The binder covers a helical surface of an EcoEI R protein C-terminal domain-containing protein from Gammaproteobacteria. Helices from near both ends of the target sequence form this site, where small hydrophobic side chains lie among charged ones. The binder is a nanobody, numbered sequentially rather than by an antibody scheme. Nothing here is measured: all structures and effects on binding are model predictions.

Target sequence: MRPVRTRRRVLESLAKTKALLDVRADSRLQHHALSEAVLHQIDATFVALVRQVGDAHGFKPENIQSLEDLVDQLRNRQLVSLEAQKLERLANDPMSWWNTYKAHAAQILCPAEVIDSLDVNRIPLTDTSGLDQLKTERYASWVGELSTLVADLQAQFDES

Starting nanobody: QVQLQESGGGLVQAGGSLRLSCAASGRTGGIDMTGWFRQAPGKEREFVAAISRDGGSTKYVDSVKGRFTISRDNSKNTVYLEMNSLKPEDTAVYYCGAAFLLLLPNPRPEYFLYWGQGTQVTVSS

Here is the predicted structure of the unmutated complex.
């Protein structure tokens, strides 16, 4: 029997990520909060997927916090996981959508320098032009790639 | 918060036809796959048919191919299952499900996060 709870967590996390793209921001501050929420949900979904891979090998989800944790545990037991290898190829390709996403997320979460000429805190809070959709090509593209990755791994689990 | 409402079930003689409807409401954005499953007493819920968000991809279980047709009306957020040449073996509670995954070759109930209440289809011999 395949672990049902880790699969459910992956699918719910992906659905939450997609739901956030449909939320209209009413202010510049809300737009930033929703943008950060989407970035966090992409990471949370990836971690949930890593835990699902580990769970398929009998590793407790609470003992896996990253892809590196999963790979280390597989190596320590001399186990081979095609799913983990797929995630590793994605994470190790510097031109992958995943690493492009990670670079952007790191930039957004890094503390800003003390230069506020285009600081969003200086933009009027009632100006929502261009903020009515978190479906910008870039964010929507990353969520689409995430959705494809999740679907591919679910199909792969069900073939075995 | 997605709500699914099935309708159109009932009693029909073998060889007859029924049309099931699944109306979706709430936050339906992001639903990538809508499917019909059925469950006879004492059996597991089994896949019947599924359709992608844009209607361009459909899947059917082999036992219903050529008899059942899944379709969608995006203006009404409704998915239909046209069931023709019904057999006693088609007797079951039919459930509509929604998934936030792309249509896969072998849709499974575990992919679906939201379900309707079910509608009974009974085919008498």

The nanobody engages mainly through CDR3, with help from CDR1. Each variant is compared with the parent sequence, the best design up to that point.

## Variant 1: Arg27Leu and Phe100Tyr

Arg27 in CDR1 has no lasting contact with the target. Phe100 in CDR3 rests against target Ala15 and Lys18, and its backbone hydrogen-bonds to Lys18. On a first pass, the pair is predicted to help binding.

Leu27 stays clear of the target, and Tyr100 keeps the same contacts, as expected when the ring and backbone are preserved. The contacts do not explain the gain. Both changes enter the parent sequence.

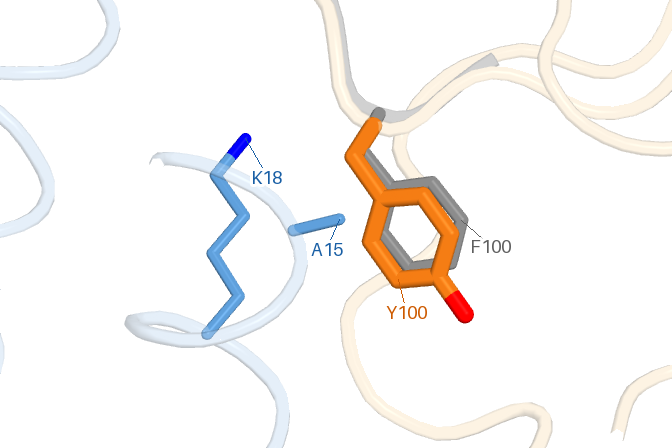
Phe100Tyr beside target Ala15 and Lys18, with the old side chain gray, the new one orange and target residues blue. Each close-up shows one of several predicted models, with close polar atoms joined by dashes; the description keeps to bonds found in a majority of the models.

## Variant 2: Leu104Met and Arg108Ser

In CDR3, Leu104 lies against target Ala151 and Ala155, while Arg108 packs against target Asp158 and forms a salt bridge with it. The predicted binding outlook is strongly negative.

No reliable bound structure emerges. Serine has neither the reach nor the charge to replace the salt bridge, a plausible cause, although methionine may contribute. The parent sequence stands.

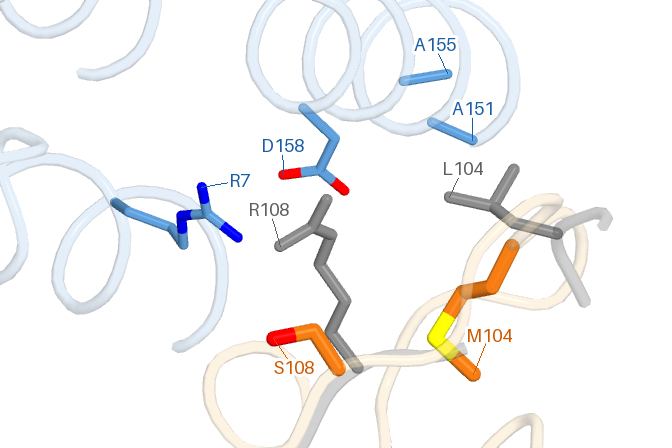
Arg108Ser and Leu104Met with target Arg7, Ala151, Ala155 and Asp158.

## Variant 3: Ala99Gly, Tyr111Asp and Leu113Phe

All three positions are in CDR3. Ala99 makes no steady contact, Tyr111 hydrogen-bonds to target Asp158, and Leu113 sits against target Leu11 and Glu12. With this variant, binding is expected to fall far below that of the parent sequence.

The nanobody cannot be placed with confidence. Asp111 would bring a negative charge toward Asp158, while glycine may loosen the loop and phenylalanine may crowd Leu11. All three are dropped.

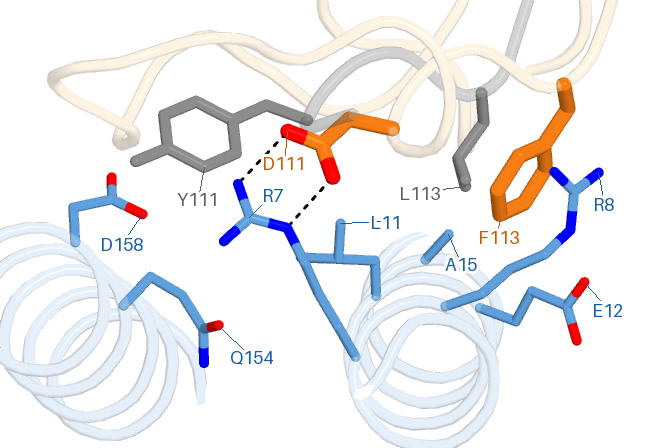
Leu113Phe and Tyr111Asp near target Arg8, Leu11, Glu12 and Asp158.

## Variant 4: Gly30Val and Leu101Phe

Gly30 in CDR1 makes a backbone hydrogen bond to target Asp22. Leu101 in CDR3 nestles among target Leu11, Val150, Ala151 and Gln154, spanning the helices. The computed binding call is a large loss.

The bound arrangement is uncertain. Valine could restrict a backbone shape that glycine allows, or the aromatic ring could fit poorly between the helices. Neither change is kept.

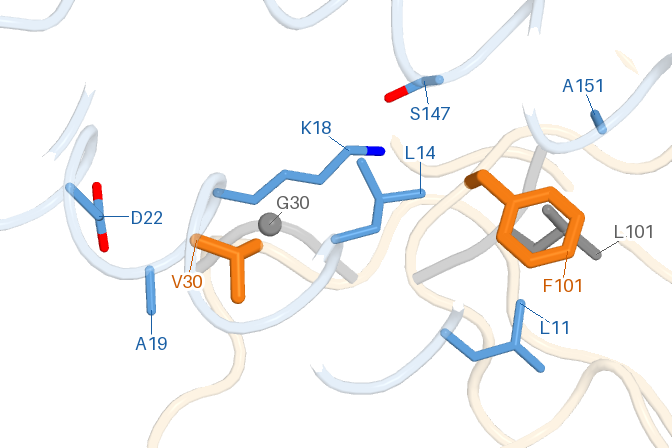
Leu101Phe and Gly30Val with target Leu11, Asp22 and Ala151.

## Variant 5: Leu101Gln and Leu113Trp

Both leucines touch target Leu11, with Leu101 also reaching Val150, Ala151 and Gln154, and Leu113 reaching Glu12. As a result of these changes, much of the predicted affinity is lost.

There is no dependable model of the complex. Glutamine would put a polar amide in a largely hydrophobic patch, and tryptophan needs much more room than leucine, so either could spoil the packing. The parent sequence is unchanged.

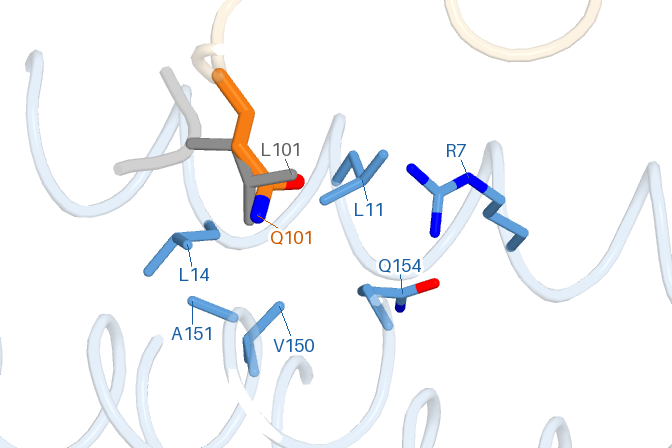
Leu101Gln among target Leu11, Val150, Ala151 and Gln154.

## Variant 6: Gly29Ile, Asp32Gln and Leu101Phe

In CDR1, Gly29 grazes target Ala19 and Asp22, and Asp32 forms a salt bridge with target Lys18. Leu101 occupies the patch around target Leu11 and Ala151. The predicted effect on binding is a steep reduction.

No convincing placement is found. Neutral glutamine cannot preserve the charge pairing, and isoleucine adds bulk close to the target. Phe101 recurs from variant 4, which makes it suspect without isolating it. The variant is set aside.

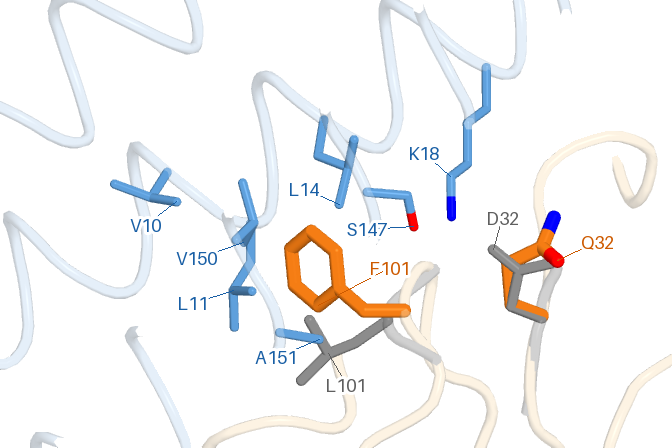
Leu101Phe and Asp32Gln, laid onto the earlier design's pose, with target Leu11, Lys18 and Ala151.

## Variant 7: Met33Ala, Leu102Glu and Leu104Pro

Met33 in CDR1 has no stable target contact. In CDR3, Leu102 leans on target Thr148, and Leu104 on target Ala151 and Ala155. At first look, these changes are predicted to help binding.

Ala33 and Pro104 make no steady contact, and Glu102 only brushes target Ser147 and Ala151. Elsewhere, Tyr111 gains packing against target Gln154, and Leu113 gains packing and a backbone hydrogen bond with target Arg8. Tyr100 stops packing against target Lys18, and Leu101 loses target Val150.

Proline may favor a loop shape that seats the end of CDR3 better, though no single change can take the credit. The two leucines appear dispensable, which points toward Arg108Ser as the trouble in variant 2. All three changes join the parent sequence.

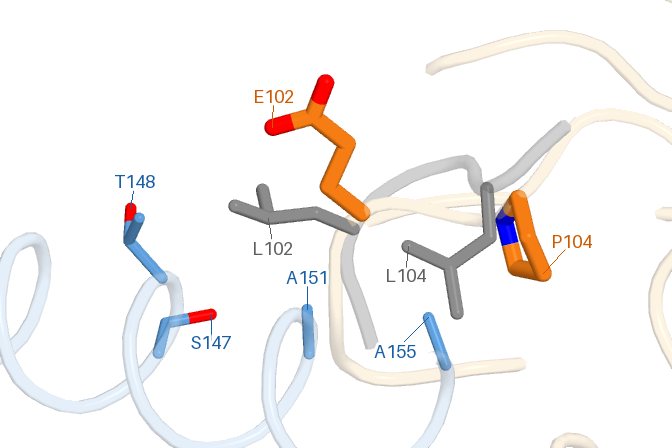
Leu102Glu and Leu104Pro beside target Ser147, Thr148, Ala151 and Ala155.

## Variant 8: Leu101Pro and Glu102Pro

Leu101 now rests on target Leu11 and Ala151, while Glu102 skims target Ser147 and Ala151. The modelled outlook for binding is sharply negative.

The complex has no trustworthy arrangement. Consecutive prolines remove backbone hydrogen-bond donors and constrain the loop, perhaps pulling it out of register, and Pro101 lacks leucine's reach. Neither is carried forward.

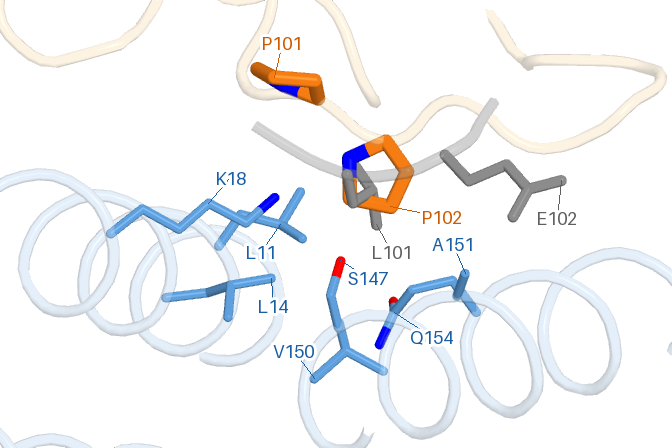
Leu101Pro and Glu102Pro near target Leu11, Ser147 and Ala151.

## Variant 9: Gly30Asn and Tyr111Ser

The Gly30 backbone hydrogen-bonds to target Asp22. Tyr111 lies against target Gln154 and hydrogen-bonds to target Asp158. Binding is expected to decrease greatly relative to the parent sequence.

Asn30 now touches target Lys18, Ser111 only grazes target Arg7 and Leu11, and binder Glu110 picks up packing against Arg7. The hydrogen bonds from both changed positions are gone, probably because the CDR1 backbone shifts and serine's hydroxyl falls short of Asp158. The parent sequence is retained.

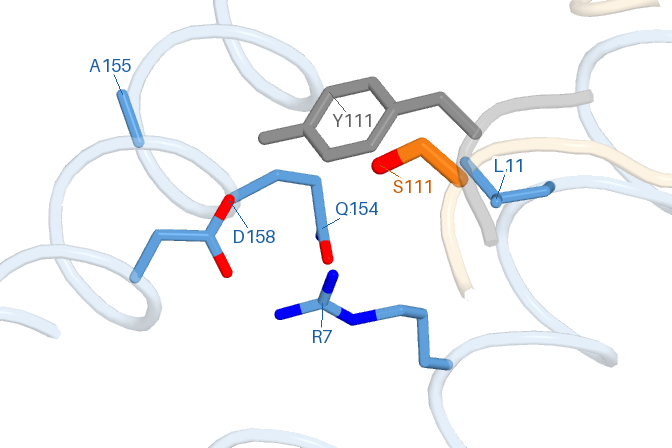
Tyr111Ser with target Arg7, Leu11, Gln154 and Asp158.

## Variant 10: Asp32Ala and Tyr100Phe

Asp32 pairs with the charge of target Lys18. Tyr100 covers target Ala15 and hydrogen-bonds to Lys18 through its backbone. The predicted call for binding is a heavy loss.

Phe100 preserves those contacts, but Ala32 only just reaches Lys18, and a new backbone hydrogen bond from Gly29 to target Asp22 does not compensate. The missing salt bridge is the likeliest cause, although Tyr100Phe also reverses part of the gainful variant 1. Both changes are discarded.

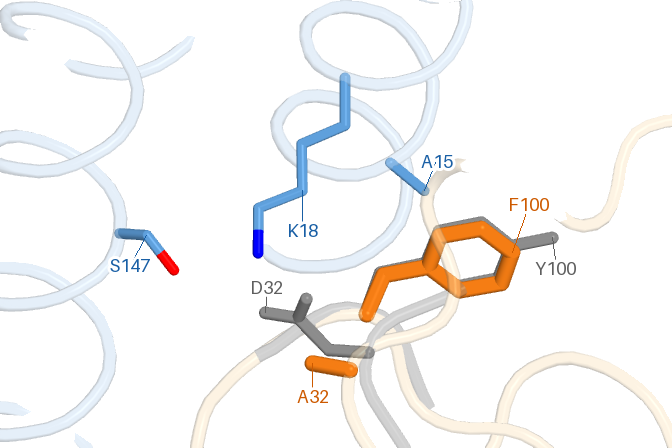
Tyr100Phe and Asp32Ala near target Ala15, Lys18 and Ser147.

## Variant 11: Tyr100Phe and Tyr111Asp

Tyr100 contacts target Ala15 and Lys18, and Tyr111 contacts target Gln154 and Asp158. With both replaced, predicted affinity drops substantially.

The nanobody finds no well-defined position. Phe100 supports an interface in other designs, so suspicion falls on Asp111, which gives up the ring and may repel Asp158. The parent sequence keeps both tyrosines.

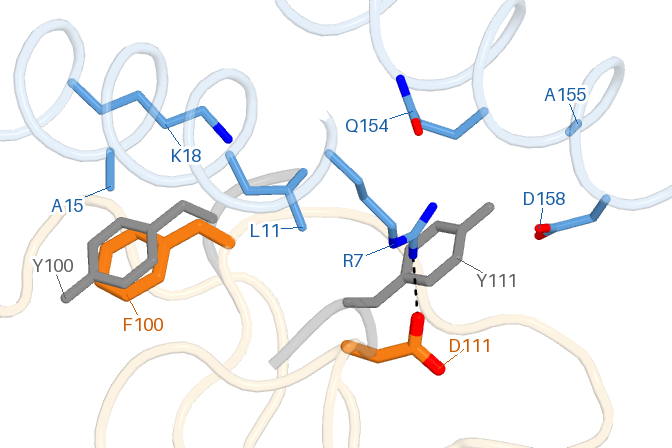
Tyr100Phe and Tyr111Asp with target Ala15, Lys18, Gln154 and Asp158.

## Variant 12: Asp32Glu, Tyr100Arg and Tyr111Thr

Asp32 and Tyr100 both engage target Lys18, and Tyr100 also covers Ala15. Tyr111 meets target Gln154 and Asp158. The computed effect on binding is a major reduction.

No bound structure is credible enough to read. Glutamate keeps the charge but lengthens the side chain, arginine brings positive charge near Lys18, and threonine is probably too short to reach Asp158. Their effects cannot be separated, and none is adopted.

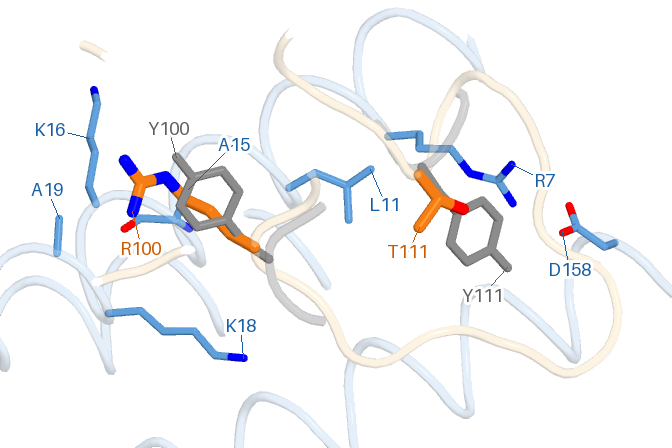
Tyr100Arg and Tyr111Thr, laid onto the earlier design's pose, near target Ala15, Lys18 and Asp158.

## Variant 13: Tyr100Arg and Tyr111Phe

The Tyr100 ring rests on target Ala15 beside Lys18, while Tyr111 packs against target Gln154 and hydrogen-bonds to Asp158. On a quick assessment, the pair is predicted to hurt binding badly.

The placement is again unreliable. Arg100 may be repelled by Lys18, and Phe111 lacks the hydroxyl needed for a side-chain hydrogen bond. The parent sequence stays.

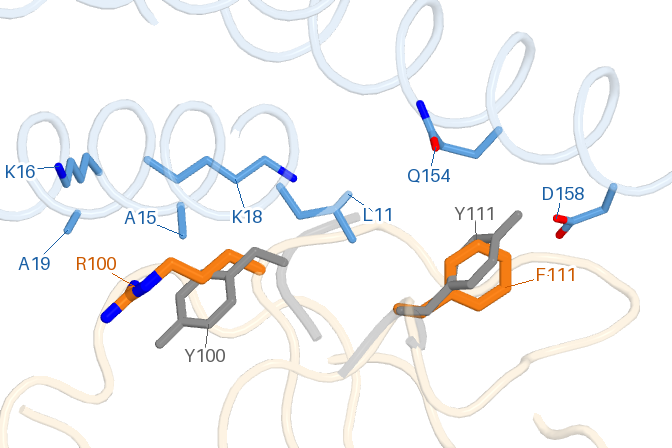
Tyr100Arg and Tyr111Phe, laid onto the earlier design's pose, with target Ala15, Lys18, Gln154 and Asp158.

## Variant 14: Gly30Met and Tyr111Phe

Gly30 hydrogen-bonds to target Asp22, and Tyr111 does so to target Asp158 while touching Gln154. The predicted outlook for binding is decidedly negative.

Met30 lies against target Lys18 and Asp22, and Phe111 against target Arg7, Leu11 and Gln154, but both hydrogen bonds disappear. As in variant 9, new packing seems a poor substitute for polar bonds to these aspartates. Neither change is taken up.

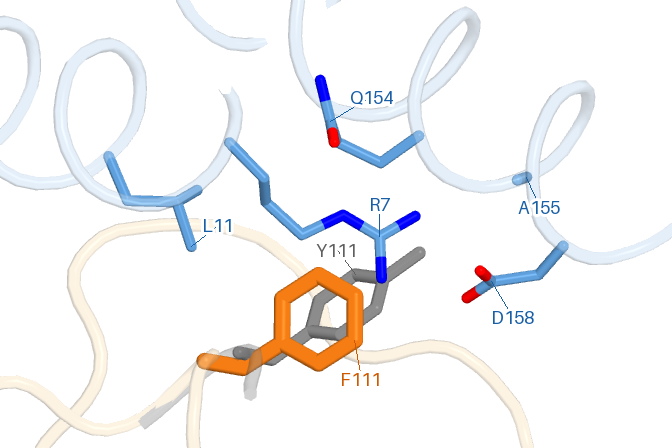
Tyr111Phe among target Arg7, Leu11, Gln154 and Asp158.

## Variant 15: Tyr100Phe, Leu101Val and Glu102Asp

Tyr100 contacts target Ala15 and Lys18, Leu101 rests on target Leu11 and Ala151, and Glu102 lightly touches target Ser147 and Ala151. Binding is expected to fall well below that of the parent sequence.

Phe100 keeps the same contacts, Val101 keeps its partners and adds target Leu14, and Asp102 grazes Ala151. These small differences do not explain so large a drop. The variant is not kept.

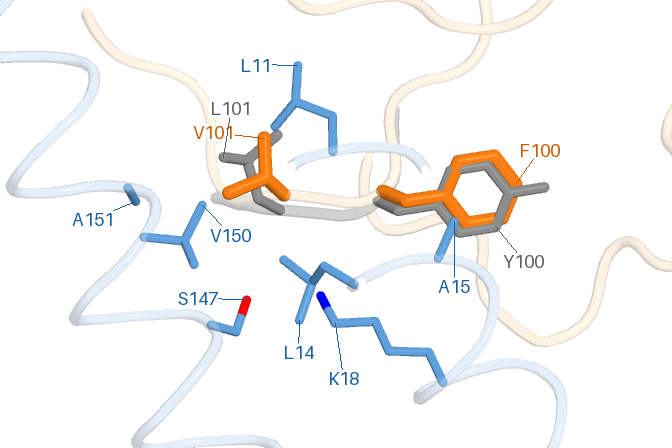
Leu101Val and Tyr100Phe near target Leu11, Leu14, Ala15, Lys18 and Ala151.

## What this target wants from a binder

The best design is variant 7, carrying Arg27Leu, Met33Ala, Phe100Tyr, Leu102Glu and Leu104Pro. It has a confidently modelled interface and is predicted to bind far better than the starting nanobody.

Final nanobody: QVQLQESGGGLVQAGGSLRLSCAASGLTGGIDATGWFRQAPGKEREFVAAISRDGGSTKYVDSVKGRFTISRDNSKNTVYLEMNSLKPEDTAVYYCGAAYLELPPNPRPEYFLYWGQGTQVTVSS

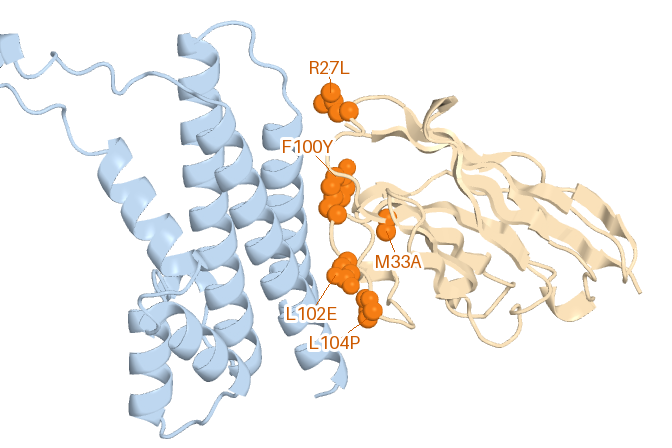
The final complex, with the target pale blue, the binder pale orange and side chains that differ from the start as orange spheres.

The predictions favor a hydrophobic center with polar anchors on either side. At the center, binder Leu101 bridges target Leu11 and Ala151, and binder Leu113 covers target Arg8, Leu11 and Glu12. An aromatic ring at binder position 100, tyrosine in the best design, lies over target Ala15.

On one side, target Lys18 takes a salt bridge from binder Asp32 and a backbone hydrogen bond from Tyr100. Target Asp22 pairs with the binder's Gly30 backbone and with Arg53 in CDR2, which no variant changes. On the other side, target Asp158 takes a salt bridge from binder Arg108, despite the like charge of target Arg7 nearby, and a hydrogen bond from binder Tyr111, which also packs against target Gln154.

Because every variant combines changes, these preferences are inferences. The predictions argue against replacing binder Gly30, Leu101 or Tyr111, neutralizing Asp32 or Arg108, enlarging Leu113, or placing arginine at position 100. They leave the most room at binder positions 27, 33, 102 and 104, where the favored side chains make little or no contact with the target.